User: The target is the MPN domain of UPF0758 protein SP_1088 from Streptococcus pneumoniae serotype 4.

Target sequence: SILSSQKLAKKMQQELGDKKQEHLVALYLNTQNQIIHQQTIFIGSVTRSIAEPREILHYAIKHMATSLILVHNHPSGAVAPSQNDDHVTKLVKEACELMGIVLLDHLIVSHSNYFSYREKTDL

Starting minibinder: MNKEEKKKKEEIYDKYEEDLDVMFPNLKEILKRDDNGEISKKEADEKLEELAEDNREARRKLEEELEKLE

A model of the two together, with the target as the first chain:
């Protein structure tokens, strides 16, 4: 829900909002929507060729997650998705669907703001 | 679950992940060709369904191996 996204975004802003590089982080959840693992996937510019769904879903398998949330920060402070962000989101969504795992959201955070694909797109 | 059961379970999942090593590059290629207009949306959907069938078979094998631990 909107309240759930806002609460999670504030937590992730505290962790990532001041980072000088982009960090892509995956949050893995159980059937009760509890976060059971958090994994930094990479540090640097988010691109389709860098965000490997195999690695992201490795941790989902290892921890028996049923869903995941992607989070990354924009050091610029702007939270509008880039074209690369859209490509990564589509790739991971399709990979999740293949595996029977749900991509619940992709959050883009900055020091002061956030964007939620679930809130703003047909994710 | 004890250490021995955890190790055996990890080995079974590792075998499934080997199947994923084939499937995810194929997924990535299908999406790339769809994005580039090299194949139609209908062709991409058909290829994605074929890949889903491969995954269902890999999942069946995984589930069989997990049942042997019980």
């Amino acid at each position: 829900s909107i309240l759930s996204s806002q609460k999670l975004a504030k937590k992730m802003q505290q962790e990532l909002g001041d980072k000088k590089q982009e960090h892509l982080v995956a949050l893995y959840l159980n059937t009760q929507n509890q976060i059971i693992h958090q994994q930094t996937i990479f540090i640097g510019s988010v691109t389709r060729s860098i965000a490997e769904p195999r690695e992201i879903l490795h941790y989902a398998i290892k921890h028996m997650a049923t869903s995941l949330i992607l989070v990354h920060n924009h050091p610029s402070g702007a939270v509008a998705p880039s074209q690369n962000d859209d490509h990564v989101t589509k790739l991971v969504k399709e990979a999740c669907e293949l595996m029977g795992i749900v991509l619940l959201d992709h959050l883009i955070v900055s020091h002061s703001n956030y964007f939620s694909y679930r809130e703003k797109t047909d994710l | 679950m004890n250490k021995e059961e955890k190790k055996k379970k990890e080995e079974i999942y590792d075998k499934y992940e080997e199947d994923l090593d084939v499937m995810f590059p194929n997924l990535k290629e299908i999406l790339k060709r769809d994005d580039n207009g090299e194949i139609s949306k209908k062709e991409a959907d058909e290829k994605l369904e074929e890949l889903a069938e491969d995954n269902r078979e890999a999942r069946r094998k995984l589930e069989e191996e997990l049942e042997k631990l019980e």

Reply: Every structure and binding outcome here is a computed prediction, not a measurement.

User: In the binder, E to R at position 17 with D to L at position 21: good idea or bad idea for binding?

Reply: The starting design, our baseline, has no reliable placement on the target, so its contacts are unknown. Bad idea; predicted binding drops. The first helix loses two acidic side chains together, so neither can be blamed alone.

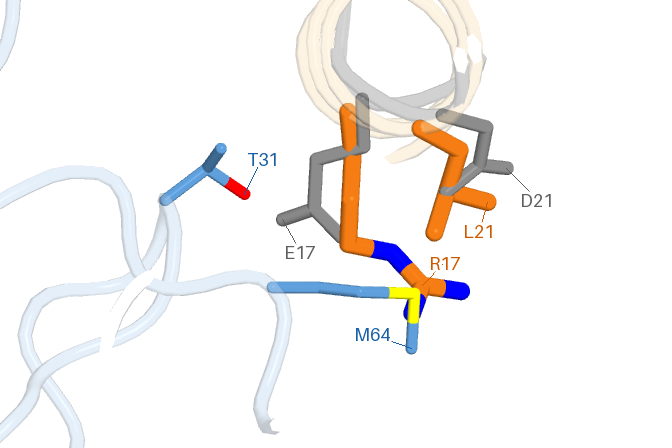
E to R at position 17 and D to L at position 21 with target T31 and M64, the old binder overlaid on the new pose (old side chains gray, new orange, target blue). Dashes in these pictures mark polar contacts in a single prediction; the text follows the consensus of the predictions, so the two can differ.

User: What's your best estimate: does M to Q at position 23 strengthen, weaken or preserve binding?

Reply: Preserves it, by this estimate. The more polar side chain brings no trustworthy pose, and the baseline keeps M23.

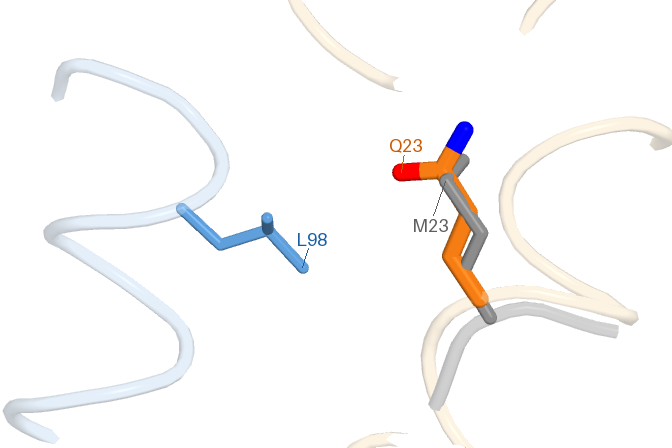
M to Q at position 23, with target L98.

User: What would you anticipate from F to Q at position 24?

Reply: A decline in predicted binding. Losing a hydrophobic side chain may matter, though there are no dependable contacts to check.

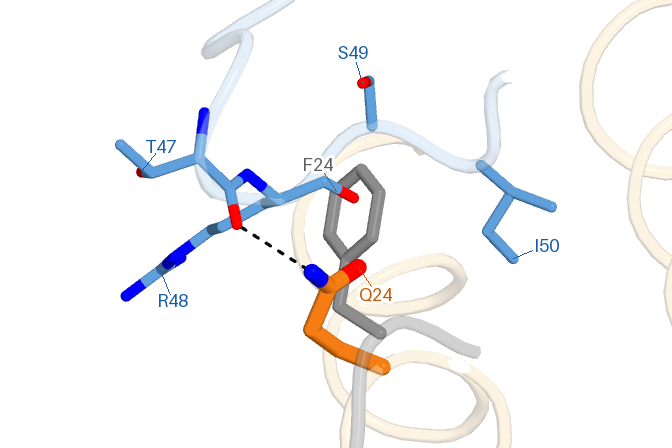
F to Q at position 24 with target T47, R48, S49 and I50, the old binder overlaid on the new pose.

User: Does D to G at position 21 with F to L at position 24 sacrifice binding strength?

Reply: No, modelled strength is preserved. How this mutant docks remains uncertain, and neither replacement is adopted here.

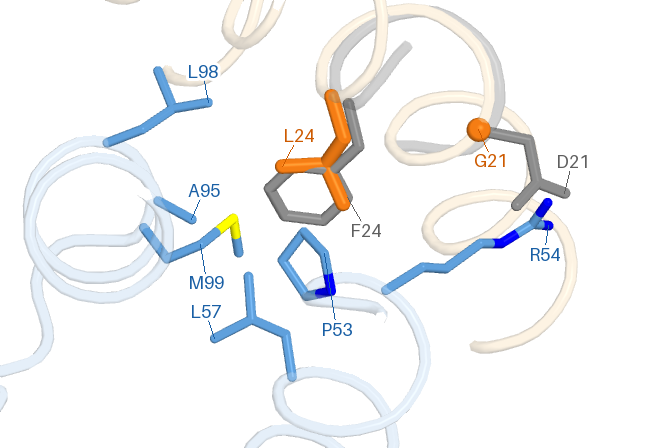
D to G at position 21 and F to L at position 24, with target P53, R54 and L57.

User: Does L to I at position 27 strengthen binding?

Reply: No, predicted binding gets weaker. Isoleucine branches near the backbone and may suit the helix less, but without a credible pose that is conjecture.

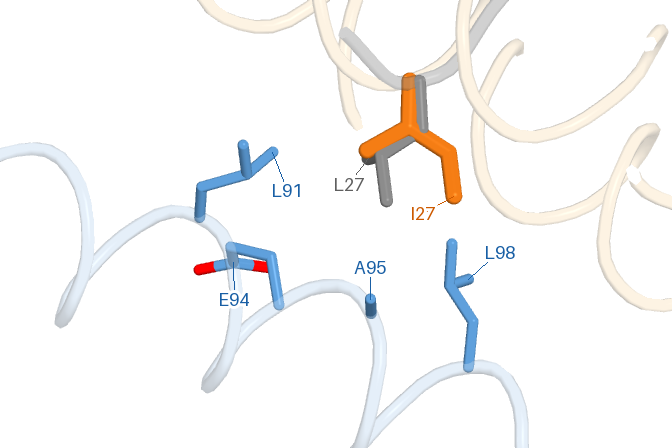
L to I at position 27, with target L91, E94, A95 and L98.

User: What's the binding outcome of K to Q at position 32?

Reply: No meaningful shift is predicted. Removing this charge leaves the docking unresolved and the baseline unchanged.

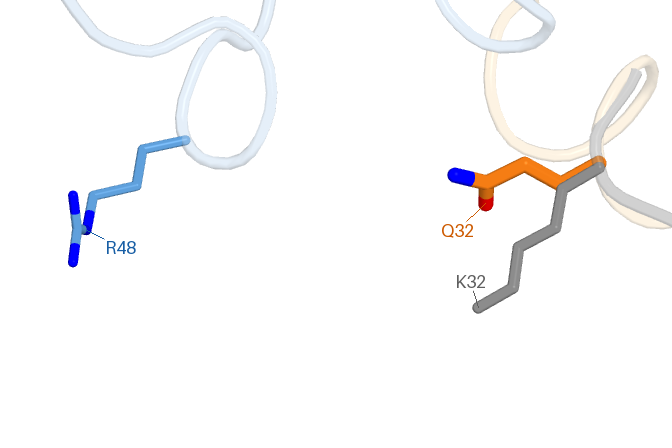
K to Q at position 32, with target R48.

User: Y to Q at position 16: good idea or bad idea?

Reply: Bad idea; computed binding drops. The aromatic ring may be useful, though the placement is too uncertain to show how.

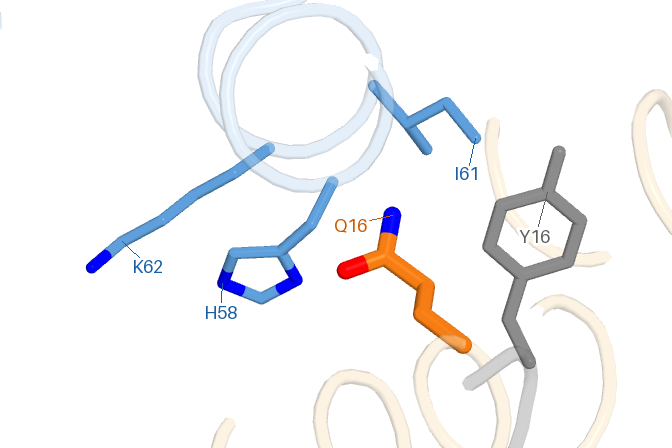
Y to Q at position 16 with target H58, I61 and K62, the old binder overlaid on the new pose.

User: Would you estimate that D to A at position 21 strengthens, weakens or preserves binding?

Reply: Preserves it, by this estimate. Alanine generally favors helices, but no clear binding mode emerges, and the binder keeps D21.

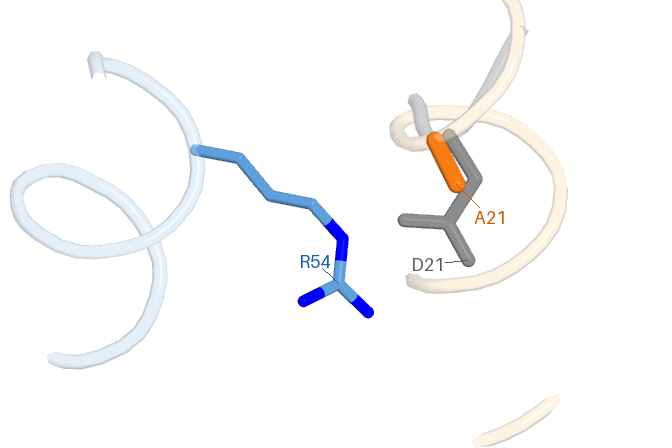
D to A at position 21, with target R54.

User: What outcome would you anticipate for F to K at position 24?

Reply: A predicted decline, again with no settled pose. Both lysine and glutamine do worse here, suggesting a preference for nonpolar side chains. The starting design remains the baseline.

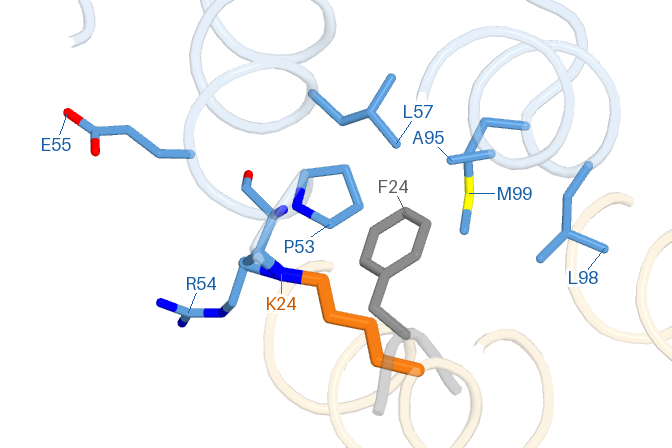
F to K at position 24, with target P53, R54, E55 and L57.

User: Does F to L at position 24 with L to K at position 48 sacrifice binding strength?

Reply: Neither old residue has known contacts. No, predicted strength improves greatly, and this mutant becomes the baseline. It has a defined pose: binder L24 rests against target R54 and L57, while K48, on the binder's second helix, forms a salt bridge with target E94. Leucine plausibly fits the hydrophobic patch while the charge pair orients the binder. The earlier mutant containing L24 gains nothing, which hints that K48 matters, but neither replacement is tested alone.

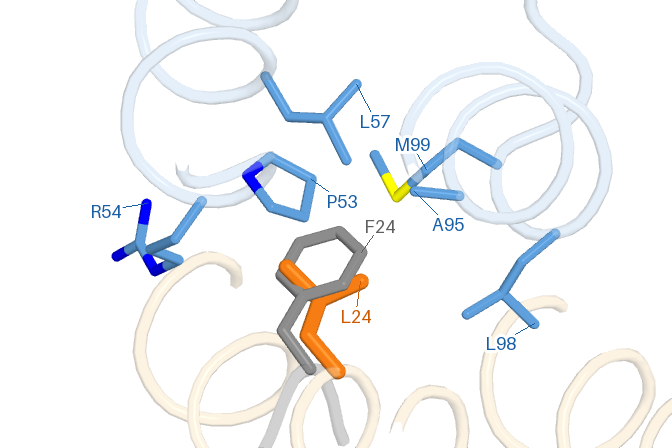
F to L at position 24, with target P53, R54 and L57.

User: Does E to Q at position 17 strengthen binding?

Reply: Binder E17 touches target R54, H58 and I61, with a salt bridge and a backbone hydrogen bond to R54 and a hydrogen bond to H58. No, predicted binding gets far weaker, so E17 stays. Q17 still touches R54 and bonds to H58, but loses both bonds to R54 and the I61 contact. Since glutamine is similar in size, the missing negative charge is the likely cause.

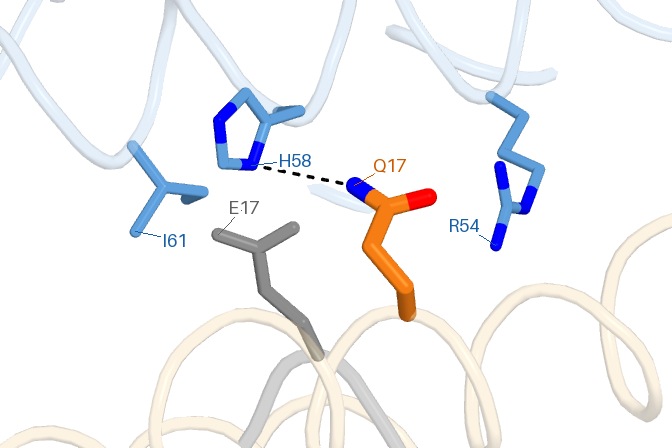
E to Q at position 17, with target R54, H58 and I61.

User: What's the binding outcome of L to M at position 31?

Reply: Binder L31 lies against target L91 and E94. No meaningful shift is predicted. M31 keeps both contacts and reaches target K90, so either hydrophobic side chain seems adequate. The baseline retains leucine.

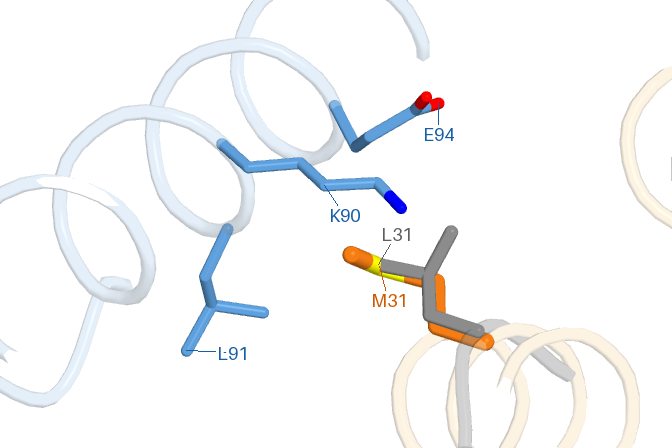
L to M at position 31, with target K90, L91 and E94.

User: Y to F at position 16: good idea or bad idea?

Reply: Binder Y16 contacts target I61 and M99. Good idea; predicted affinity rises, making this the baseline. F16 touches only I61, but binder Y13, L20 and M23 gain contacts with target K62, L57 and A95, respectively. A few others disappear, including binder E17's backbone hydrogen bond to target R54. Dropping the hydroxyl may let the first helix settle better on this largely nonpolar surface.

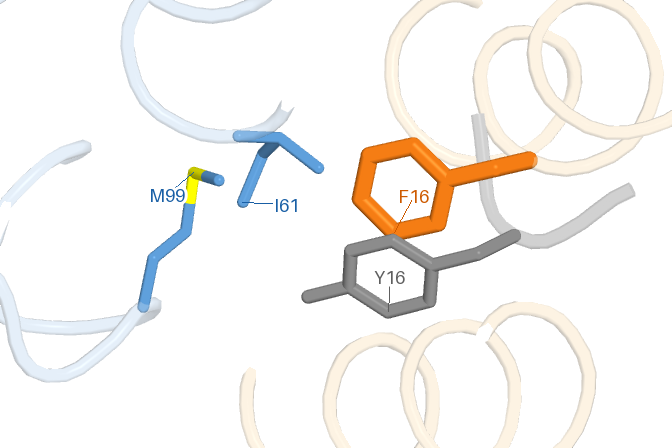
Y to F at position 16, with target I61 and M99.

User: By your estimate, does L to K at position 31 with A to I at position 52 strengthen, weaken or preserve binding?

Reply: In this baseline, binder L31 meets target K90, L91 and E94, and binder A52 meets target L98. Weakens it greatly, by this estimate, so both replacements are dropped. K31 trades its packing for a contact with target H87 and sits near the like charge of K90, while I52 still touches L98. Repulsion and lost packing could explain this, but the extra bulk at position 52 may also contribute.

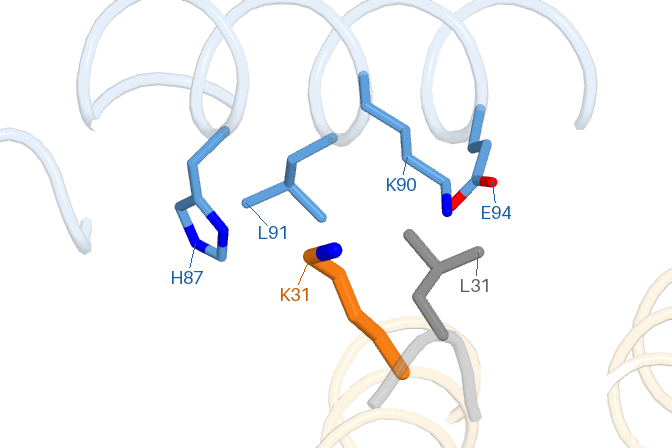
L to K at position 31, with target H87, K90, L91 and E94.

User: What would you anticipate from F to L at position 16?

Reply: Binder F16 leans on target I61. A decline is predicted, so F16 stays. L16 still reaches I61, but binder M23 loses target A95, and binder L24 loses target I50 and L57, despite gains elsewhere. Together with the glutamine result, this suggests that an aromatic ring helps seat the helix.

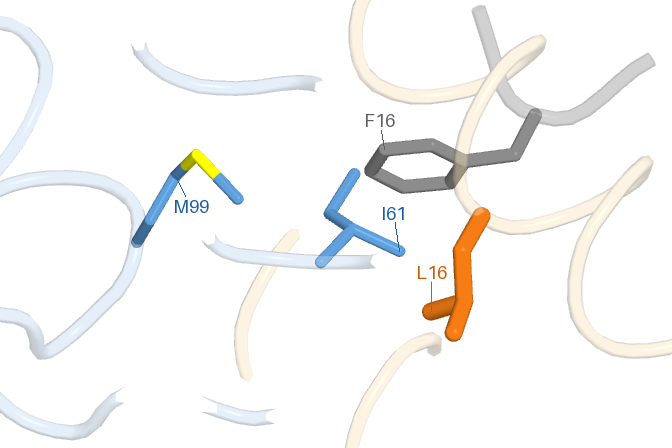
F to L at position 16, with target I61 and M99.

User: Does R to V at position 59 sacrifice binding strength?

Reply: R59, on the binder's second helix, touches target I61. Yes, much of the predicted strength is sacrificed, and the baseline stands. V59 makes no lasting target contact, and binder M23 and L24 lose the same partners as in the previous mutant. Valine is probably too short to span the gap, and it suits helices less well.

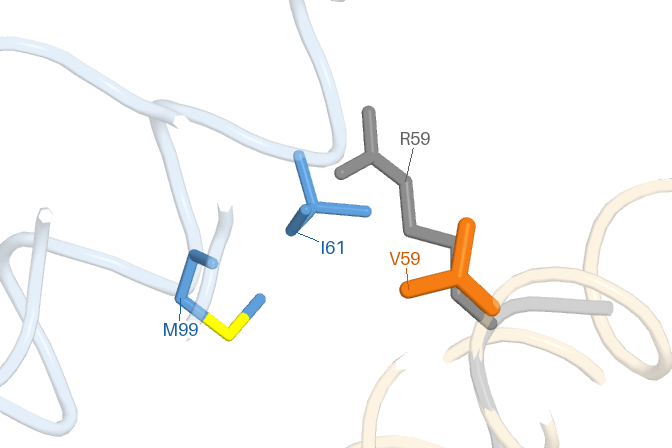
R to V at position 59, with target I61 and M99.

User: Does E to D at position 17 strengthen binding?

Reply: Binder E17 sits against target R54 and H58, forming a salt bridge with the first and a hydrogen bond with the second. Yes, it strengthens predicted binding, and this mutant becomes the baseline. D17 makes the same contacts, so they don't explain the gain. Perhaps the shorter side chain holds its charge in place with less flexibility to lose.

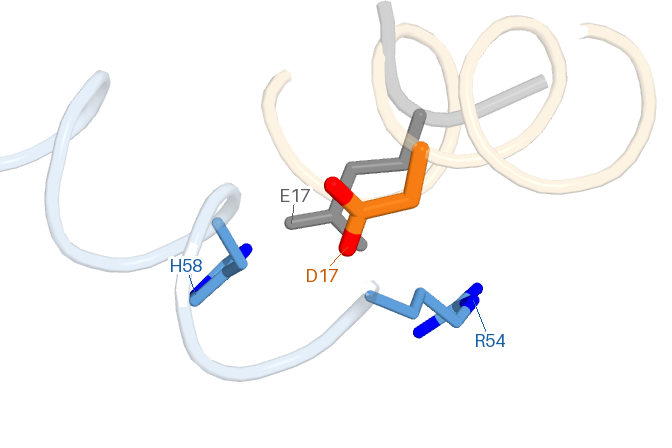
E to D at position 17, with target R54 and H58.

User: Which design is best overall?

Reply: The one combining Y to F at position 16, E to D at position 17, F to L at position 24 and L to K at position 48. It has a confidently modelled interface and is predicted to bind far better than the start.

Its sequence: MNKEEKKKKEEIYDKFDEDLDVMLPNLKEILKRDDNGEISKKEADEKKEELAEDNREARRKLEEELEKLE

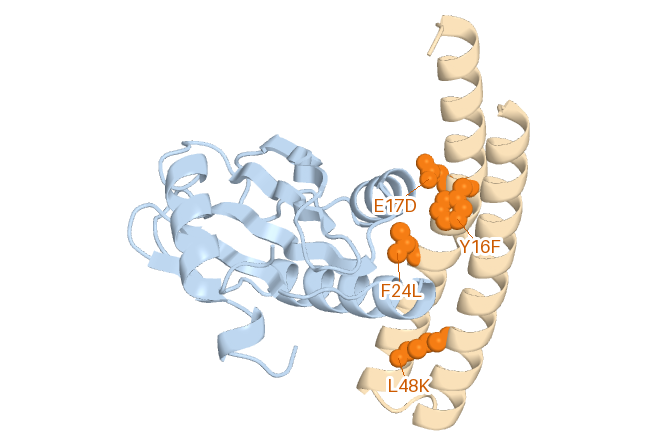
The whole final complex, with the target pale blue, the binder pale orange and side chains that differ from the start as orange spheres.

User: What does this target want from a binder?

Reply: The predictions favor a hydrophobic helix face bordered by complementary charges. Binder L20, M23, L24, L27 and L31 cover the target patch around L57, L91, A95, L98 and M99, with binder L51 and A52 also meeting target L98. Leucine appears to suit positions 24 and 27, and leucine or methionine position 31. At position 16, against target I61, phenylalanine is preferred to tyrosine or leucine.

Around that patch, the predictions favor an acid at binder position 17, preferably aspartate, facing target R54 and H58. Binder K48 pairs with target E94, while the long binder R59 reaches target I61 and hydrogen bonds to the backbone of target M99. Binder D21 and D35 add salt bridges to target R54 and K90, respectively, though their value in this pose is untested.

On the binder, the predictions argue against glutamine at 16 or 17, glutamine or lysine at 24, isoleucine at 27, valine at 59, and lysine at 31 combined with isoleucine at 52.